Shaping a nanobody against a bacterial anti-sigma factor antagonist

An asparagine stands among the leucines of a helix on the target, a bacterial anti-sigma factor antagonist, offering an amide that can both donate and accept hydrogen bonds. The binder is a nanobody that covers this mostly helical site. All structures and outcomes here are computed, not measured.

The target sequence is: MQTKDNVQHTEHGPFSYKVLDKSAKDASGKDVNYSEVAVTGKLEFLSGSELEKNFCDIIELKSDRLVVNLKDVSFINSLGLNFLLNEYEKCQKKNIKFFISNTGSYVMKVFTITRLDTIFKLLKDGSECVGNS

The starting nanobody is: EVQLVESGGGLVQAGGSLRLSCVASGISLDGKVMAWYRQPPGNERDWVATILSSITLYADSVKGRFTVSRDNAKNTLYLQMNSLEPEDTATYYCWDTFRDIWGQGTLVTVSS

This is the structural model for those sequences.
């Protein structure tokens, strides 16, 4: 398993992420590669802050599937949601299938009340991304 | 102190238009996830729309008739309501989703 550790901080709540190259078997038993970004901390941004990096721009993607694992994300603010939406839109333009996995109860409530659960493909586990076309 | 104050409600004939305003103080609306809700007389609050940075999501009942916009210089959220129908009669509220702060509401009455 290869990992790349990157730490991205905001003035209101730093988060870090790791890039993981993974694979899982699809329905026919074939190995399918996907990239996972495991995020830890509080996905927060300052008003007026800009991220210079997008996950799908920073990662040397070895597949057309990106899973953003939110298992260890305890909090997200409005600008954090905007960041995820921008990542989703960037992936769409690049024909990269974008998924979110392991969302905890607080972040899931936020997705529900903002209706982003109607936009994002939400997985219990990242390996499920190989079953979705 | 964070406050949201809605205005622009009133009596309008079916088929007419109104623009509601929600002025924020104590918080910048720039980049914030904001929503419009409405409460018809004797009913619970219903979701109308949510505005995020690059998209706005609308309830099916208002799609194509209502438009949300934001003017950061005036720290104001707008709801443009066109082709109004009697079932649009309600008190309209703006809501700061993350702070869970509501305005006091503005009444819209659509007569047939």
């Amino acid at each position: 398993m290869q990992t790349k550790d990157n730490v991205q901080h905001t003035e209101h709540g730093p988060f870090s992420y790791k890039v993981l190259d993974k694979s899982a078997k699809d329905a026919s038993g074939k190995d399918v590669n996907y990239s996972e970004v495991a995020v830890t901390g509080k996905l927060e941004f300052l008003s007026g802050s800009e991220l210079e990096k997008n996950f799908c721009d920073i990662i040397e993607l070895k597949s057309d599937r990106l899973v953003v694992n939110l298992k260890d994300v305890s909090f997200i603010n409005s600008l954090g949601l905007n960041f995820l939406l921008n990542e989703y839109e960037k992936c769409q333009k690049k024909n990269i299938k974008f998924f979110i996995s392991n969302t905890g109860s607080y972040v899931m409530k936020v997705f529900t009340i903002t209706r982003l659960d109607t936009i994002f493909k939400l997985l219990k586990d990242g390996s499920e991304c190989v079953g979705n076309s | 102190e964070v406050q949201l104050v809605e205005s622009g409600g009133g009596l309008v004939q079916a088929g007419g238009s109104l623009r509601l305003s929600c002025v924020a103080s104590g918080i910048s609306l720039d980049g914030k996830v904001m929503a419009w809700y409405r409460q018809p007389p004797g009913n619970e609050r219903d979701w109308v729309a949510t505005i995020l940075s690059s998209i706005t999501l609308y309830a099916d009942s208002v799609k194509g008739r209502f438009t949300v916009s934001r003017d950061n210089a005036k720290n104001t959220l707008y709801l443009q309501m066109n082709s109004l129908e009697p079932e649009d009669t309600a008190t309209y509220y703006c809501w700061d989703t993350f702070r869970d702060i509501w305005g006091q509401g503005t009444l819209v009455t659509v007569s047939s």

Residues are numbered sequentially along each chain, not by an antibody scheme. Each step makes a change to the template, the best design so far.

Step 1 changes glycine 31 to tyrosine in the binder's CDR1 loop, for a predicted gain. Glycine offers only a backbone hydrogen bond to the target's asparagine, Asn82. Tyrosine keeps that bond and lays its ring against target Gly48, Leu51 and Leu79, probably burying nonpolar surface that glycine cannot cover. Tyr31 joins the template.

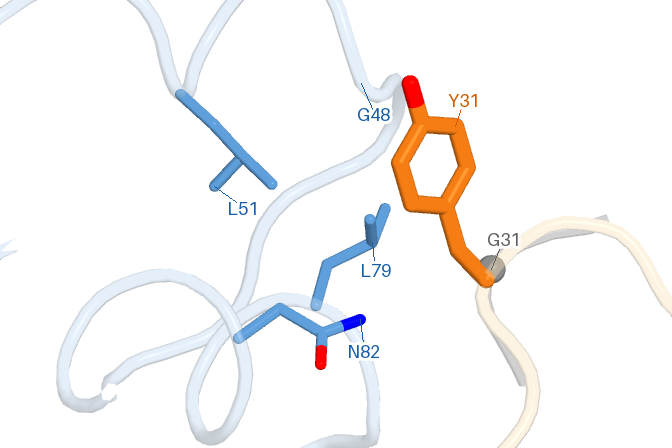
Glycine 31 to tyrosine, with the old residue in gray, the new in orange, and target Gly48, Leu51, Leu79 and Asn82 in blue. These views use one predicted model apiece and draw its polar contacts as dashes; the text counts only contacts that most of the models share.

Step 2 changes serine 53 to tyrosine in CDR2, and the design ranks lower. Serine rests against target Asn82 and hydrogen bonds to it through both backbone and side chain. Tyrosine touches target Leu51 and Asn82 but makes neither bond. Binder Thr97 gains contact with target Ile113, while binder Val33 loses its backbone bond to target Ser78, suggesting that the ring disturbs the wider fit. Serine stays.

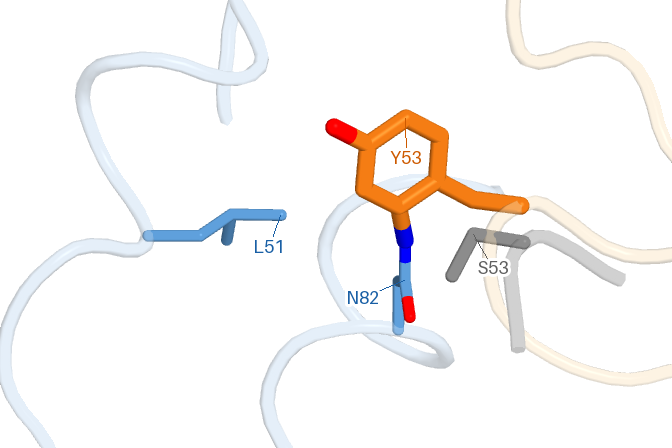
Serine 53 to tyrosine, beside target Leu51 and Asn82.

Step 3, leucine 52 to alanine in CDR2, brings a large predicted loss. Leucine nestles against target Leu85 and Leu116, whereas alanine only grazes Asn82 and Leu85. Binder Val33 now meets target Leu81, and binder Thr50 bonds to the backbone of target Thr114, but these apparently cannot replace the lost hydrophobic packing. The template keeps leucine.

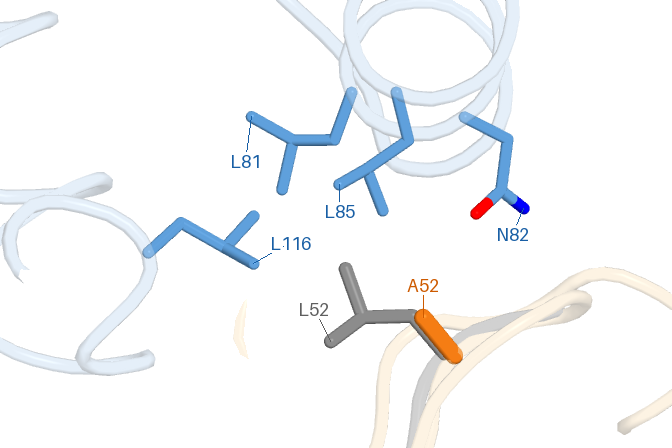
Leucine 52 to alanine, among target Leu81, Asn82, Leu85 and Leu116.

In step 4, serine 53 to glycine, the modelled interaction gets weaker. Only the backbone bond to target Asn82 survives at this position. Binder Val33 loses both its bond and its packing with target Ser78, although binder Thr97 reaches target Ile113. Glycine may leave the loop too flexible, and it is not kept.

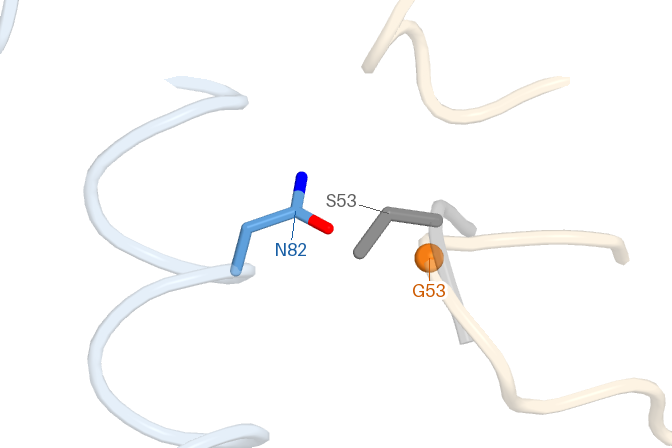
Serine 53 to glycine, next to target Asn82.

Step 5 changes serine 54 to glycine, also in CDR2, and predicted affinity falls sharply. Serine hydrogen bonds to target Glu89, whose carboxylate is a natural partner for a hydroxyl. Glycine merely brushes Asn82 and Glu89. Again binder Val33 loses its bond to target Ser78 and binder Thr97 meets target Ile113. The missing hydroxyl and a looser loop may both contribute. Ser54 remains.

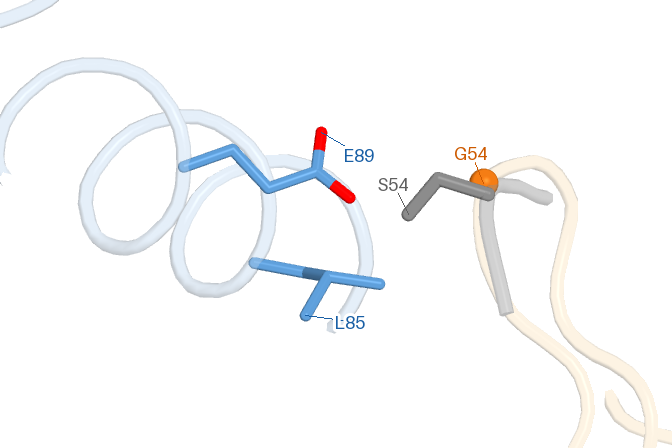
Serine 54 to glycine, near target Leu85 and Glu89.

Step 6, threonine 97 to isoleucine in CDR3, is superior by the score. Threonine hardly reaches target Ile113 and Thr114, while isoleucine settles against Ile113. Binder Thr50 also gains a hydrogen bond to the backbone of target Thr114. A larger, wholly nonpolar side chain seems a better match for its hydrocarbon neighbour. The template now carries Tyr31 and Ile97.

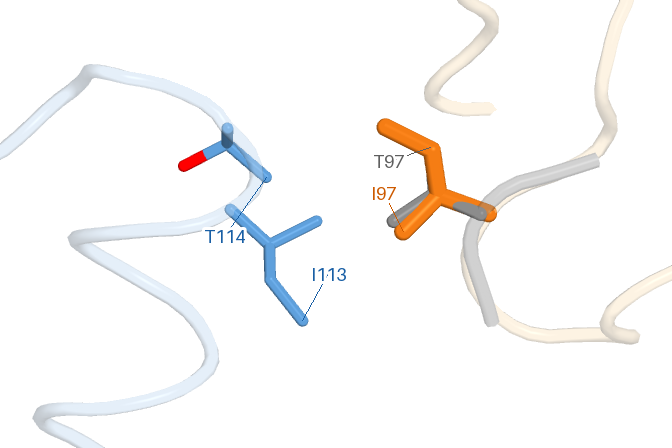
Threonine 97 to isoleucine, with target Ile113 and Thr114.

Step 7 changes phenylalanine 98 to methionine in CDR3, leaving predicted affinity about level. Both side chains lie against target Asn77, Ser78, Leu81 and Val110, so a long, flexible nonpolar chain appears able to stand in for the ring. At target Thr114, packing from binder Val33 appears and the bond from binder Thr50 disappears. Phenylalanine stays.

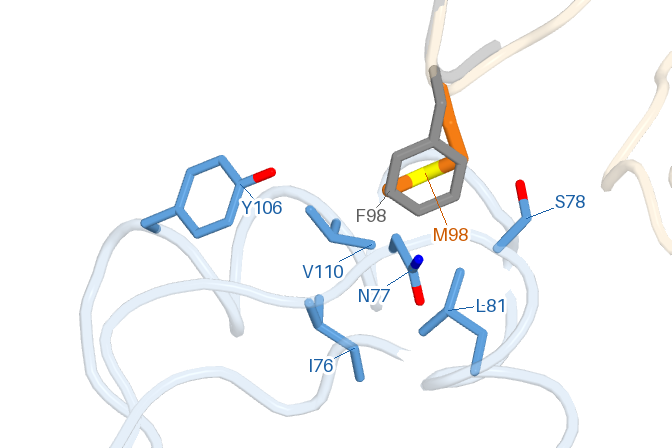
Phenylalanine 98 to methionine, among target Asn77, Ser78, Leu81 and Val110.

Step 8, serine 54 to arginine, ranks lower. The hydrogen bond to target Glu89 becomes a salt bridge, which looks attractive, so the contacts alone do not explain the result. Immobilising a long side chain and stripping water from its charge may cost more than the pairing returns. Taken with glycine, this suggests a preference for a small hydrogen bond donor, and serine is retained.

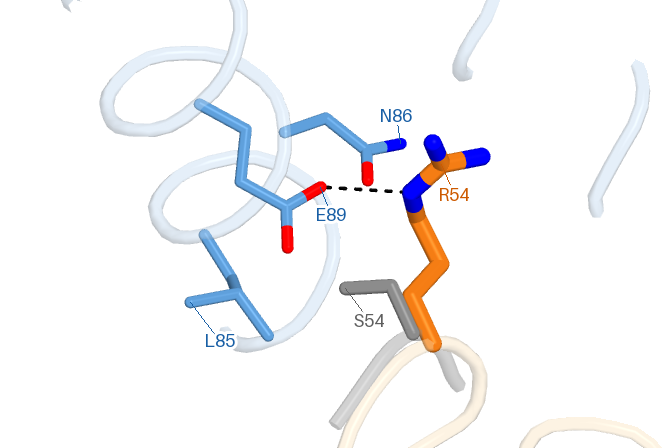
Serine 54 to arginine, near target Leu85, Asn86 and Glu89.

Step 9 changes serine 53 to tyrosine with Ile97 now present, and the result is a predicted loss. This time tyrosine preserves the backbone bond to target Asn82 and leans against that residue, but the side-chain bond is gone. The ring may simply be an awkward shape here. The template is unchanged.

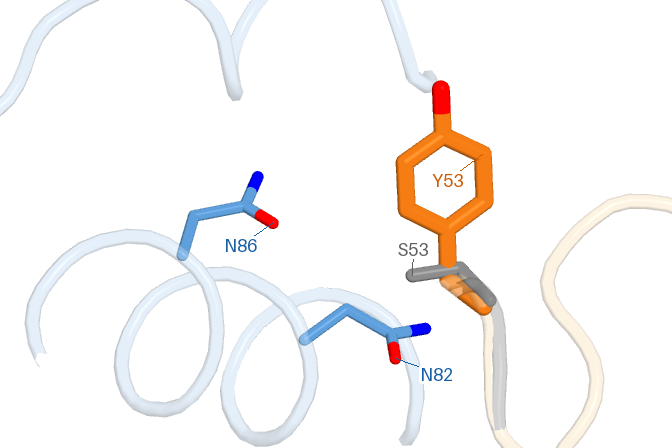
Serine 53 to tyrosine, with target Asn82 and Asn86.

In step 10, phenylalanine 98 to valine, the modelled interaction gets much weaker. Valine still touches target Asn77 and Ser78 but falls short of Leu81 and Val110. Since methionine reaches these and holds its rank, length probably matters more than aromatic character. Phe98 is kept.

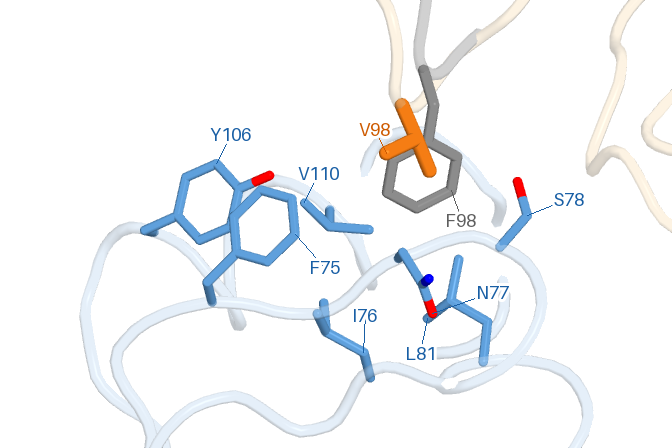
Phenylalanine 98 to valine, among target Asn77, Ser78, Leu81 and Val110.

Step 11 changes serine 53 to lysine, and the design ranks about the same. Lysine keeps the backbone bond to target Asn82 and trades the side-chain bond for packing, while binder Phe98 picks up target Ile76. Serine's hydroxyl therefore seems dispensable, and its loss alone cannot account for glycine or tyrosine. A slender, flexible chain may fit where a rigid ring does not. With no gain, serine stays.

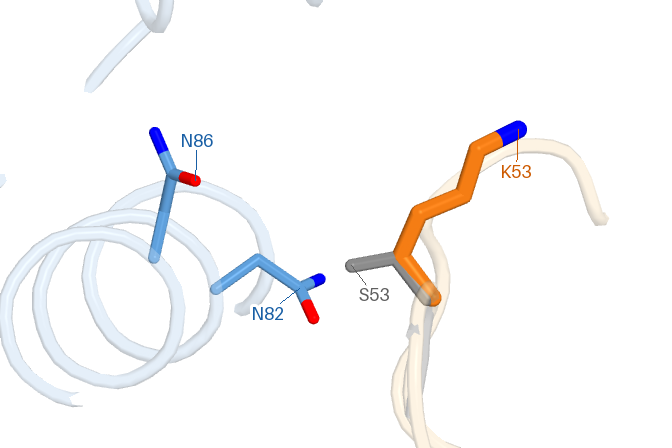
Serine 53 to lysine, beside target Asn82 and Asn86.

Step 12, leucine 57 to serine in CDR2, is far inferior by the score. Leucine lies against target Arg115 and Ile119. With serine, the complex cannot be modelled reliably, so its new contacts are unknown. A small polar group is plausibly a poor partner for isoleucine and the hydrocarbon stem of arginine. The change is dropped.

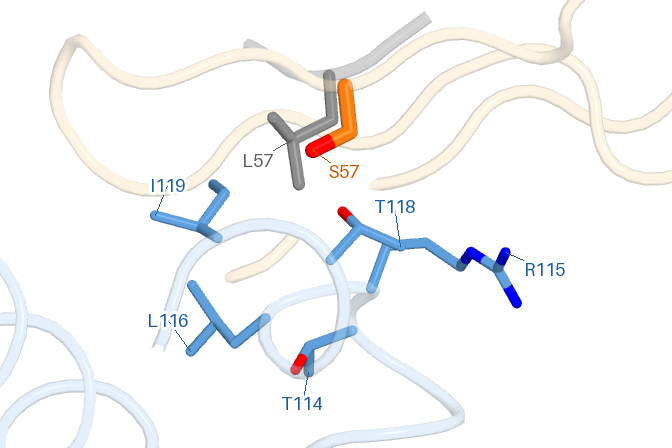
Leucine 57 to serine, near target Arg115, Leu116 and Ile119.

Step 13 changes leucine 57 to isoleucine, and predicted affinity rises. Isoleucine holds the contacts with target Arg115 and Ile119 and adds Leu116. It is the same size as leucine but branches nearer the backbone, so the benefit probably comes from shape. Ile57 joins Tyr31 and Ile97 in the template.

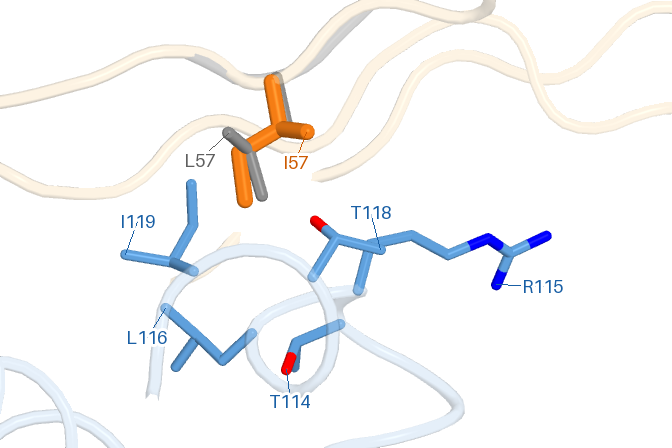
Leucine 57 to isoleucine, near target Arg115, Leu116 and Ile119.

Step 14, serine 53 to tyrosine on this updated template, ranks lower. Tyrosine again keeps the backbone bond to target Asn82 and replaces the side-chain bond with packing, while binder Ile55 gains contact with target Ile119. The recurring loss across templates points to the ring itself, though its contacts resemble those of the tolerated lysine. Serine remains.

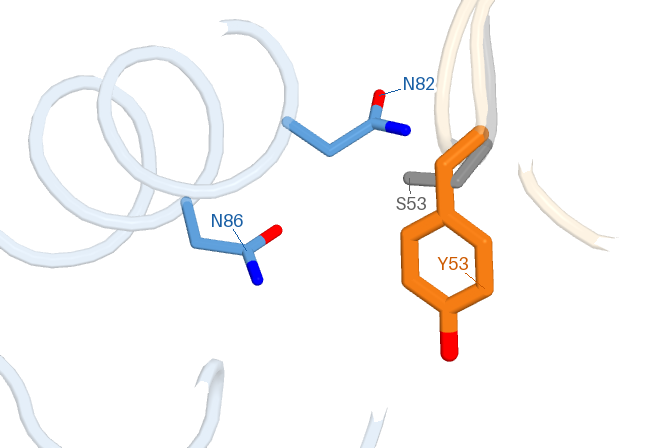
Serine 53 to tyrosine, alongside target Asn82 and Asn86.

Step 15 changes phenylalanine 98 to methionine with Ile57 present, giving no clear predicted gain or loss. Methionine once more matches the ring's contacts with target Asn77, Ser78, Leu81 and Val110. Binder Val33 and Ile97 now touch target Thr114, and binder Ile55 touches target Ile119, showing that added contacts need not lift a design. The template keeps phenylalanine.

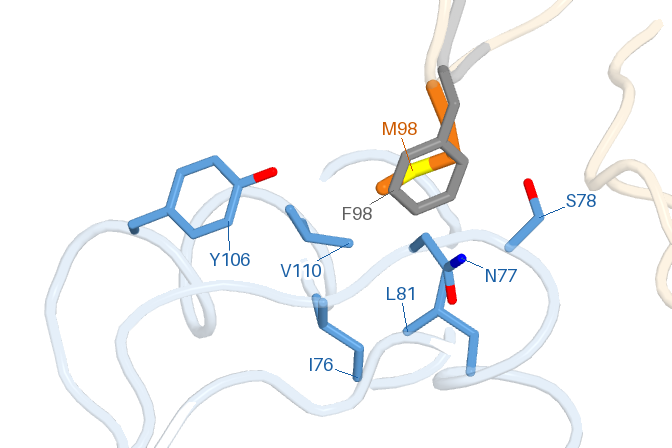
Phenylalanine 98 to methionine, with target Asn77, Ser78, Leu81 and Val110.

The best design overall comes from step 13 and combines glycine 31 to tyrosine, leucine 57 to isoleucine and threonine 97 to isoleucine. It ranks far higher than the starting nanobody, and its interface is predicted with confidence.

Its sequence is: EVQLVESGGGLVQAGGSLRLSCVASGISLDYKVMAWYRQPPGNERDWVATILSSITIYADSVKGRFTVSRDNAKNTLYLQMNSLEPEDTATYYCWDIFRDIWGQGTLVTVSS

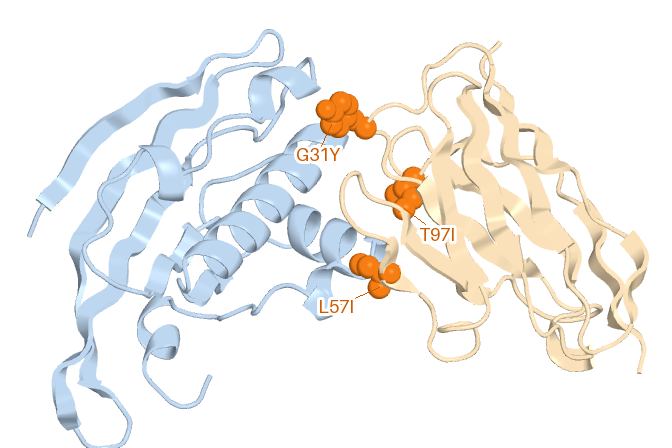
The whole final complex, with the target in pale blue, the binder in pale orange, and the changed side chains Tyr31, Ile57 and Ile97 as orange spheres.

Against this target, the predictions favor well-fitted nonpolar packing around hydrogen bonds to the target's Ser78, Asn82 and Glu89. On the binder, that means tyrosine at 31 to cover target Leu51 and Leu79, leucine at 52 against target Leu85 and Leu116, isoleucine at 57 along target Arg115, Leu116 and Ile119, and isoleucine at 97 beside target Ile113. Binder position 98 needs the reach of phenylalanine or methionine to meet target Leu81 and Val110.

Among the binder's polar positions, the predictions favor serine at 54, facing target Glu89, and accept serine or lysine at 53. They disfavor glycine at either position, tyrosine at 53 and arginine at 54. The largest predicted losses come from shrinking the side chain at 52, 54, 57 or 98.